# Nanobody substitutions against a Pseudoalteromonas antitoxin

The target is an antitoxin Xre/MbcA/ParS toxin-binding domain-containing protein from Pseudoalteromonas.

Target sequence (possibly a single domain): MDKHTNNILQQDPRKAARIALKVFLNIMDAWGVNLEQRQVFLSSPDRNEFEQWQQGNVESMNRDVIIRISYIIGIYKGLGLIFNDRSMADEWVNKPNKEFNDQSALEFMLGGDIEQLKQVREFVDGPFNFS

Starting nanobody, numbered sequentially: EVQLVESGGGLVRAGGSLRLSCAASLRPSPDYAYAMGWFRQDPGKEREFVAAIYSPSGSTSYPDSVKGRFTISKDNARNAVYLQMNNLKPEDTAVYYCAVKILYLYQGTRKQYWGQGTQVTVSS

Structure prediction before any mutation:
Amino acid sequence: MDKHTNNILQQDPRKAARIALKVFLNIMDAWGVNLEQRQVFLSSPDRNEFEQWQQGNVESMNRDVIIRISYIIGIYKGLGLIFNDRSMADEWVNKPNKEFNDQSALEFMLGGDIEQLKQVREFVDGPFNFS
Amino acid sequence: EVQLVESGGGLVRAGGSLRLSCAASLRPSPDYAYAMGWFRQDPGKEREFVAAIYSPSGSTSYPDSVKGRFTISKDNARNAVYLQMNNLKPEDTAVYYCAVKILYLYQGTRKQYWGQGTQVTVSS
Repeated sequence: MDKHTNNILQQDPRKAARIALKVFLNIMDAWGVNLEQRQVFLSSPDRNEFEQWQQGNVESMNRDVIIRISYIIGIYKGLGLIFNDRSMADEWVNKPNKEFNDQSALEFMLGGDIEQLKQVREFVDGPFNFS
Repeated sequence: EVQLVESGGGLVRAGGSLRLSCAASLRPSPDYAYAMGWFRQDPGKEREFVAAIYSPSGSTSYPDSVKGRFTISKDNARNAVYLQMNNLKPEDTAVYYCAVKILYLYQGTRKQYWGQGTQVTVSS
């Protein structure tokens, strides 16, 4: 099989997954999220797949993982719009917060349910829902 | 506790322009984010969103009905916003309200404050 033709047929989904994963891993570093916690955010992929993803090697991502990464990227970007200082934006996820029952947003999201990611995403959008 | 002082309304002919102003007694703080903006209301109807500007990003938002004709801007030193309204139409006639929406980032509390409103009348 022609490697260029095979790469073309698969490269846009694979390239998109690699880009999203790279952004996610940078956010994990910025928020101080350890490897076990990252596995929770990624919906607990099998051990070999998770290790490959940590090295930037990704074949594909299922829809659930793509959506989870999208929420986390959206939260990161939204915090950048709220705060002028990136370090304060990154710090926010680690400070106790009454919205999340005195957990940090990070602790709340580590509950493992995609709905918890969505709730933090919606909270961060709060100033921008002006209606 | 947040006071909003509006000005700049009046009577103008269709095709004309007006500039609305709103000054807010806000003290910037890392504990909250906020947006300032404008709504308008015809008698007997619900308030219609007109424009918003978000702090600190400076991002703006408009509905299609005013996009390209209205521009919101902000003076950070005075904590004031302005609505430049160009090419006014009779259907823009309404009471225009300044508003502030505040989100307290660690407490989850949301507060919204309204000005008293200023009349804009566009004659055909």

However plausible they seem, the structures and binding effects described here are computed predictions, not measurements.

## Design 1

Problem: Is predicted binding lost when the starting nanobody receives Ser55→Leu in CDR2, with Leu103→Phe and Gln107→Ser in CDR3?

Solution: No, much is gained, and this design becomes the incumbent, the best so far. Phe103 keeps leucine's contacts with target Phe123 and Pro127 and adds Gly126, a patch that plausibly suits a flat ring. Where glutamine only grazed the target, Ser107 rests against target Lys98 and hydrogen-bonds through its backbone to Asn97. Leu55 makes no lasting contact. The credit cannot be divided among the substitutions.

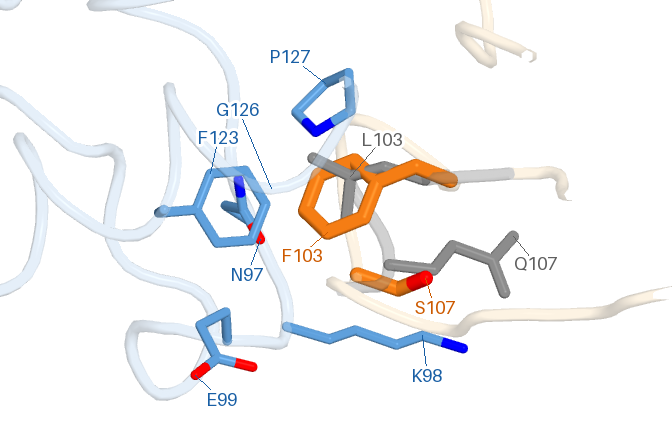
Leu103→Phe and Gln107→Ser near target Asn97, Lys98, Phe123 and Pro127, with old side chains gray, new ones orange and target residues blue. Here and below, any dashes link polar atoms that lie close in one sampled model; a bond that most other predictions lack is treated as absent in the text.

## Design 2

Problem: Would Pro56→Val in CDR2 and Ser107→Phe make the binder better?

Solution: Probably not; it looks far worse. Val56 keeps proline's contact with target Asn84 but loses Ile82. Phe107 still meets target Lys98, but the hydrogen bond to Asn97 disappears, perhaps because the bulky ring displaces the binder's backbone.

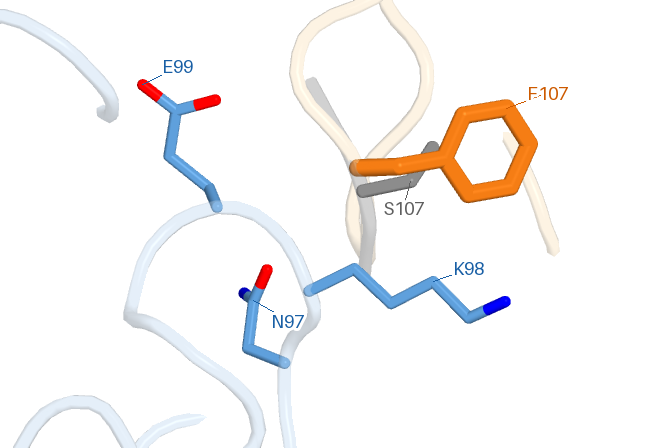
Ser107→Phe beside target Asn97, Lys98 and Glu99.

## Design 3

Problem: How do Phe103→Asp and Tyr106→Asn in CDR3 affect the predicted thermodynamic favourability of binding?

Solution: It drops sharply, and no reliable bound structure emerges. In the incumbent, Phe103 covers target Phe123, Gly126 and Pro127, while Tyr106 lies against target Trp92 and Lys95. Small polar side chains probably cannot replace these rings, and burying aspartate's charge would be costly.

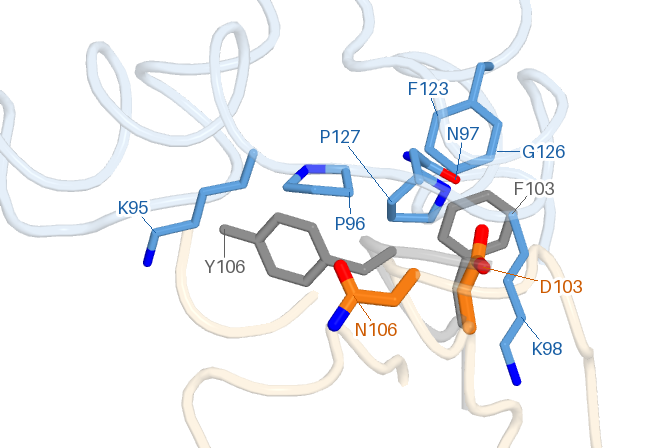
Tyr106→Asn and Phe103→Asp, laid onto the earlier pose, near target Lys95, Lys98, Phe123 and Pro127.

## Design 4

Problem: With Ser59→Ile in CDR2 and Arg110→Tyr in CDR3, is the binder predicted to be stronger or weaker than the incumbent?

Solution: Stronger, and it takes over as incumbent. Ser59 had no stable partner, whereas Ile59 makes a hydrophobic contact with target Leu81. Tyr110 preserves arginine's hydrogen bond to the backbone of target Gly126 and also lies against that residue. Either addition could explain the gain.

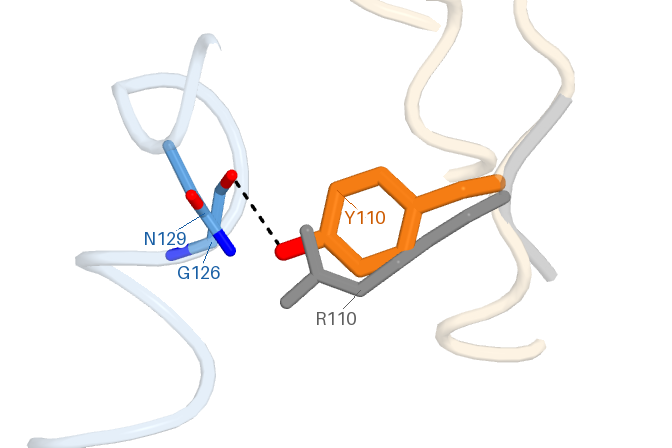
Arg110→Tyr beside target Gly126 and Asn129.

## Design 5

Problem: Does modelled binding suffer with Leu105→Arg and Gly108→Ser in CDR3?

Solution: Yes, severely, and the complex cannot be placed with confidence. Leu105 nestled against target Ile82 and Phe83, with its backbone hydrogen-bonded to Trp92 and Asn97. Arginine's charge seems ill suited to that greasy site, although losing the flexibility of Gly108 may also matter.

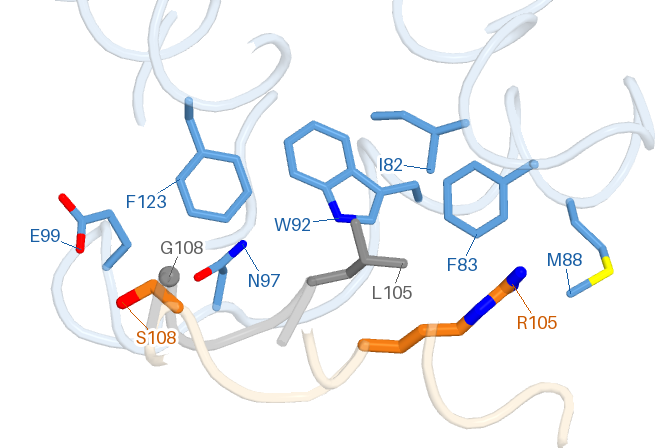
Leu105→Arg and Gly108→Ser, laid onto the earlier pose, near target Ile82, Phe83, Trp92 and Glu99.

## Design 6

Problem: Would Gly37→Tyr in CDR1 and Phe103→Met improve the binder?

Solution: Probably not; it looks much worse. Tyr37 reaches target Phe130, which glycine only brushed, and hydrogen-bonds to the backbone of Pro127. However, binder Ala35, Phe49 and Ala52 all lose Phe130, suggesting that the new ring crowds its pocket. Met103 also gives up target Gly126.

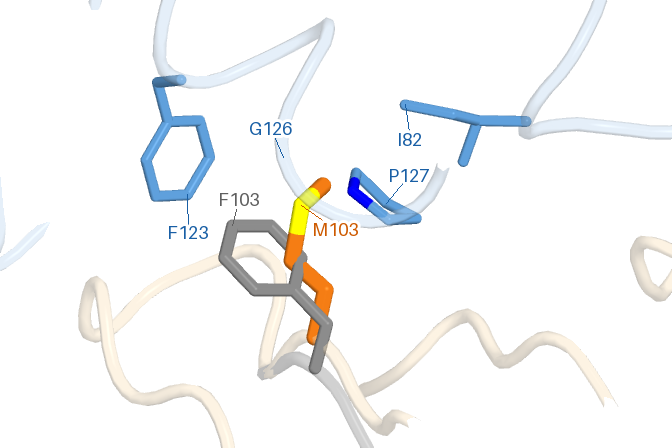
Phe103→Met beside target Ile82, Phe123, Gly126 and Pro127.

## Design 7

Problem: What do Ala99→Tyr and Gly108→Leu in CDR3 do to the computed favourability of binding?

Solution: It falls steeply, with no dependable binding arrangement. Ala99 lined the pocket for target Phe130, and Gly108 lay just within reach of target Glu99 and Phe123. Both substitutions add bulk where space may be scarce.

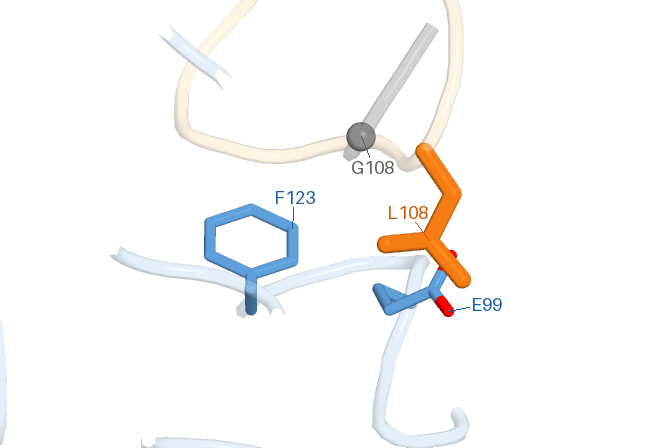
Gly108→Leu, laid onto the earlier pose, near target Glu99 and Phe123.

## Design 8

Problem: Which better describes the CDR2 variant with Tyr54→Lys and Pro56→Ser: a stronger predicted binder than the incumbent, or a weaker one?

Solution: A much weaker one. Tyr54 spanned target Pro127, Phe128 and Phe130, but lysine retains only Phe128, presumably for lack of a broad ring. Ser56 loses proline's contact with target Asn84, and binder Ser107 loses its hydrogen bond to target Asn97.

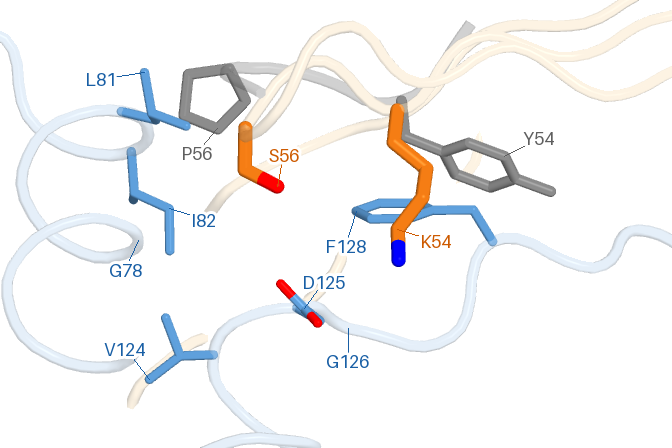
Tyr54→Lys and Pro56→Ser, with the old binder laid onto the new pose, near target Leu81, Ile82 and Phe128.

## Design 9

Problem: Is predicted binding lost with Tyr106→Glu and Ser107→Lys?

Solution: Yes, it declines greatly, and the model finds no convincing complex. Glutamate might seem a partner for target Lys95, but it removes the ring that lay against Lys95 and Trp92. Lys107 would bring a positive charge close to target Lys98, where serine fitted.

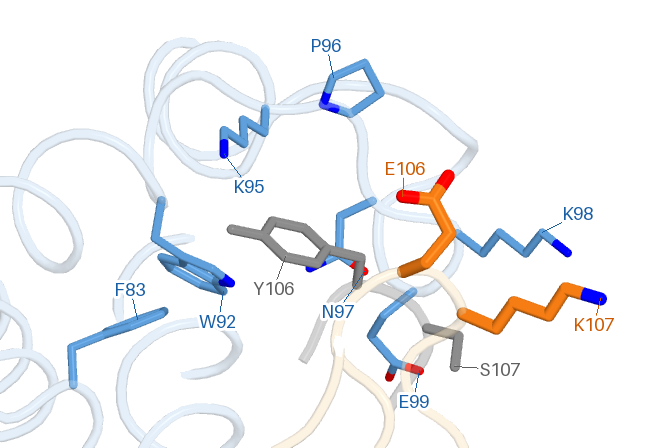
Tyr106→Glu and Ser107→Lys, laid onto the earlier pose, near target Trp92, Lys95, Asn97 and Lys98.

## Design 10

Problem: Would Ser57→Asp in CDR2 and Tyr110→Leu make a better binder?

Solution: Probably not; it looks worse. Asp57, like serine, only skims target Leu81 and Phe128. The clearer change is that Leu110, whose side chain cannot hydrogen-bond, loses both the bond and the packing with target Gly126.

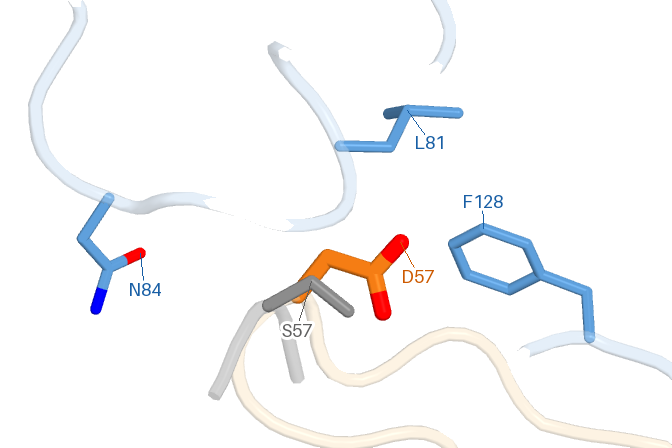
Ser57→Asp beside target Leu81, Asn84 and Phe128.

## Design 11

Problem: How is the predicted favourability of binding affected by Tyr54→Glu and Ser57→Phe?

Solution: It goes down a long way. Phe57 gains contact with target Leu81, but Glu54 keeps only target Phe128, releasing Pro127 and Phe130. Lysine did the same, suggesting that neither charge suits this nonpolar surface.

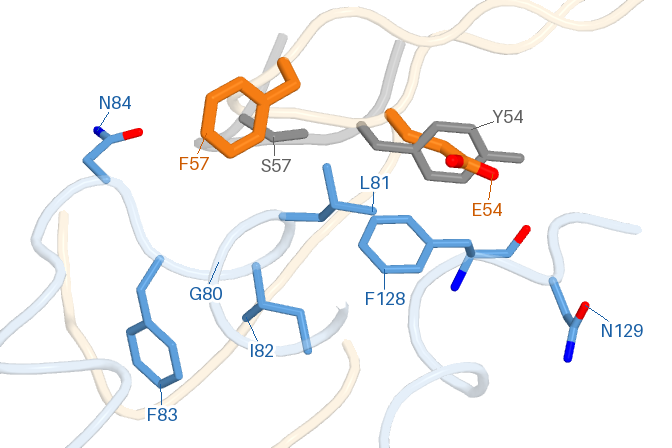
Ser57→Phe and Tyr54→Glu beside target Leu81, Ile82, Phe128 and Asn129.

## Design 12

Problem: Do Ala33→Lys in CDR1 and Ser107→Lys give a stronger or a weaker binder in the model?

Solution: A far weaker one, with no trustworthy bound position. Ala33 sat against target Pro127, where a long, charged side chain may not fit. Lys107 is again a suspect beside target Lys98, though it is never tested alone.

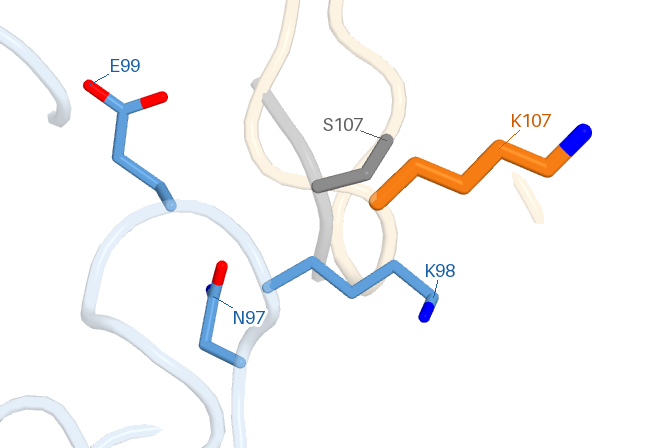
Ser107→Lys beside target Asn97, Lys98 and Glu99.

## Design 13

Problem: Is computed binding lost with Ala35→Arg and Gly37→Pro in CDR1, together with Tyr106→Thr?

Solution: Yes, it falls markedly, and the binding geometry becomes uncertain. Arginine could obstruct the space where Ala35 met target Phe130, and proline could distort the neighbouring backbone. Threonine also lacks the ring that reached target Trp92.

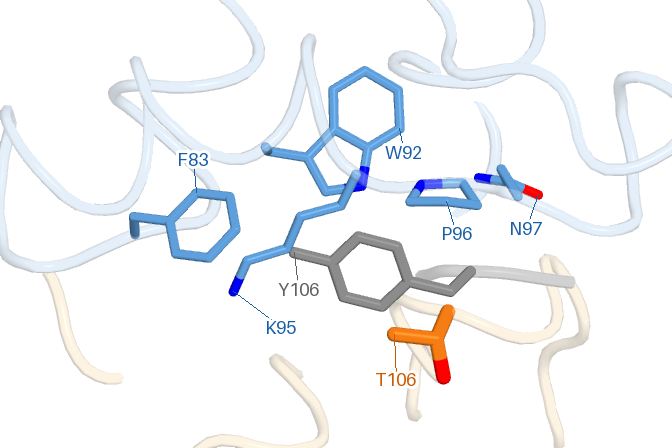
Tyr106→Thr beside target Phe83, Trp92 and Lys95.

## Design 14

Problem: Would Tyr110→Gly and Gln112→Glu in CDR3 improve on the incumbent?

Solution: Probably not; predicted binding is weaker. Gly110 has no side chain to reach target Gly126, and Glu112 loses glutamine's faint contact with target Phe130. As with Leu110, the setback is moderate, hinting that this edge is helpful but secondary.

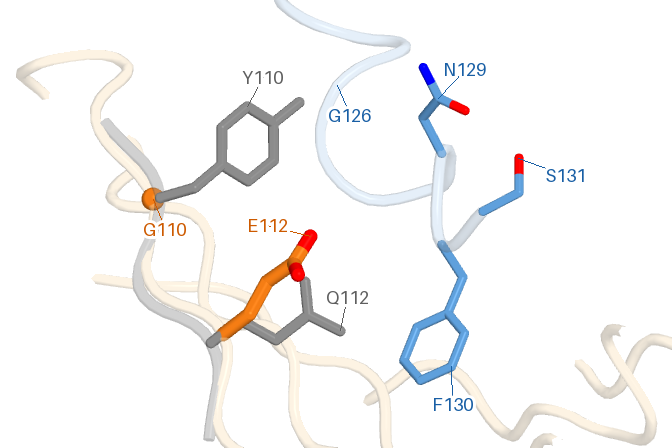
Tyr110→Gly and Gln112→Glu beside target Gly126, Asn129, Phe130 and Ser131.

## Design 15

Problem: How does the modelled favourability of binding respond to Pro56→Gly and Phe103→Leu?

Solution: It decreases substantially. Leu103 trades target Gly126 for Phe128, and Gly56 only grazes target Asn84. Binder Tyr54 and Ser57 gain target Leu81, but binder Pro30, Ala33 and Ala99 lose their partners. The interface seems to shift, perhaps through a looser CDR2 or the missing aromatic ring.

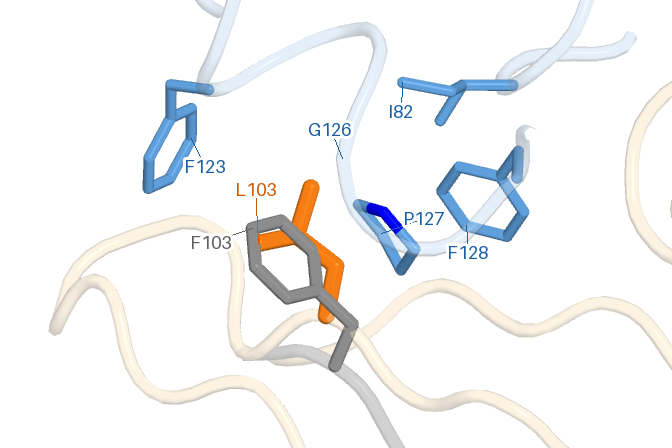
Phe103→Leu beside target Phe123, Gly126, Pro127 and Phe128.

## Design 16

Problem: With Pro56→Tyr, Ala99→Tyr and Tyr110→Asn, is the binder expected to be stronger or weaker than the incumbent?

Solution: Much weaker. Tyr56 and Tyr99 keep their predecessors' contacts with target Asn84 and Phe130, respectively, so their bulk adds no new partner. Asn110 loses target Gly126. These contacts do not fully explain so large a drop.

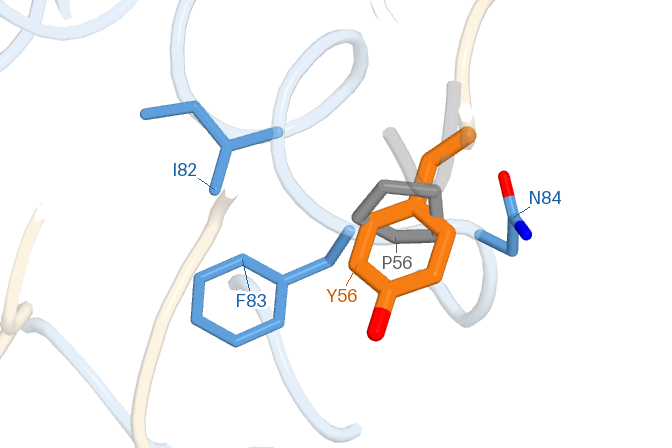
Pro56→Tyr beside target Ile82, Phe83 and Asn84.

## Design 17

Problem: Does predicted binding decline with Ile59→Gln, Lys101→Met in CDR3 and Tyr106→Leu?

Solution: Yes, greatly, and no credible complex is found. Methionine cannot reproduce the hydrogen bond from Lys101 to the backbone of target Asn129. Glutamine is a more polar partner for target Leu81, and leucine offers target Trp92 no ring. Any of these could contribute.

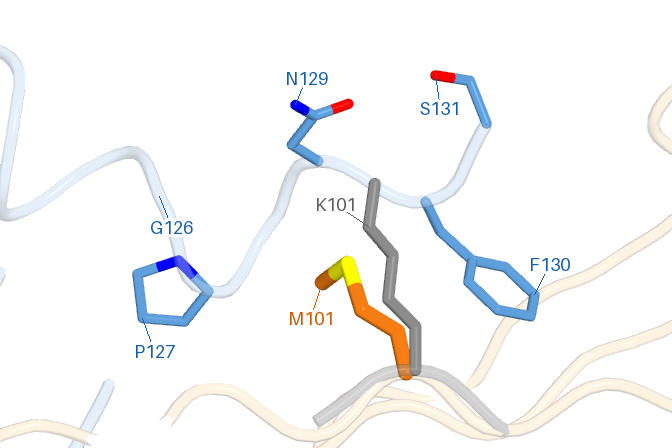
Lys101→Met, laid onto the earlier pose, near target Gly126, Asn129 and Phe130.

## Design 18

Problem: Would Met36→Leu in CDR1 and Tyr104→Glu in CDR3 make the binder better?

Solution: Probably, yes, and this design becomes the incumbent. Before and after, position 36 only brushes target Phe130 and position 104 only brushes target Phe123, so the effect seems indirect. Binder Ser57 gains hydrogen bonds to the backbones of target Leu81 and Ile82, and binder Lys101 gains one to target Gly126. Meanwhile, binder Phe49 and Tyr54 lose target Phe130, and binder Pro30 loses target Met88.

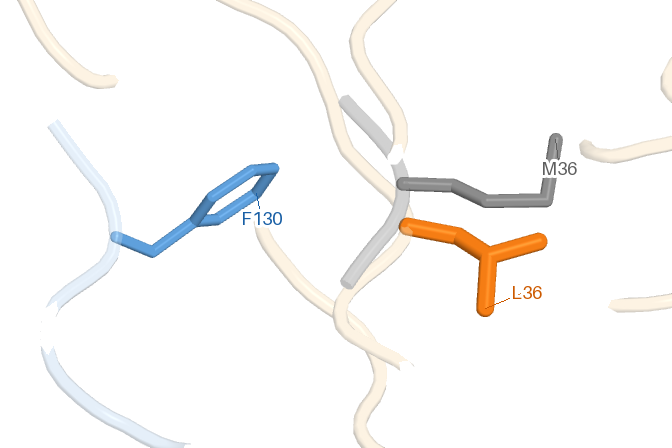
Met36→Leu beside target Phe130.

## What the predictions favor

Design 18 is the best overall, with a confidently modelled interface and far better predicted binding than the starting nanobody. It carries Met36→Leu, Ser55→Leu, Ser59→Ile, Leu103→Phe, Tyr104→Glu, Gln107→Ser and Arg110→Tyr.

Final sequence: EVQLVESGGGLVRAGGSLRLSCAASLRPSPDYAYALGWFRQDPGKEREFVAAIYLPSGITSYPDSVKGRFTISKDNARNAVYLQMNNLKPEDTAVYYCAVKIFELYSGTYKQYWGQGTQVTVSS

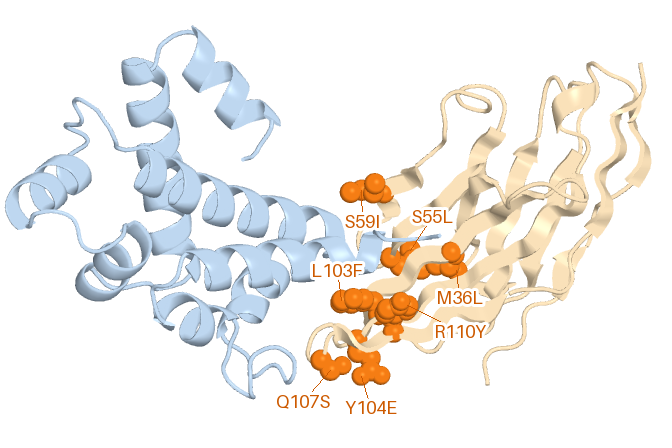
The final complex, with the target pale blue, the binder pale orange and side chains that differ from the start as orange spheres.

Because substitutions always come in groups, preferences at single positions are inferences. The predictions favor room for target Phe130, provided by small residues at binder positions 35, 37, 52 and 99, with framework Phe39 alongside. Binder Lys101 supplies hydrogen bonds to the nearby target backbone.

In CDR3, they favor Phe103 over target Phe123 and Pro127, hydrophobic Leu105 against target Ile82 and Phe83, and aromatic Tyr106 against target Trp92 and Lys95. Compact Ser107 suits the approach to target Asn97 and Lys98. Tyr110 appears useful along the way, although it is not among the final design's steady contacts.

In CDR2, they favor aromatic Tyr54 at target Phe128, rigid Pro56 and small Ser57 along target residues 81 to 84, and nonpolar Ile59 at target Leu81.

The changes to avoid are crowding the pocket for target Phe130, replacing the binder's rings at 54, 103 and 106, enlarging Ser107 or Gly108, and putting charges at the nonpolar contacts made by binder positions 33, 35, 54, 103 and 105.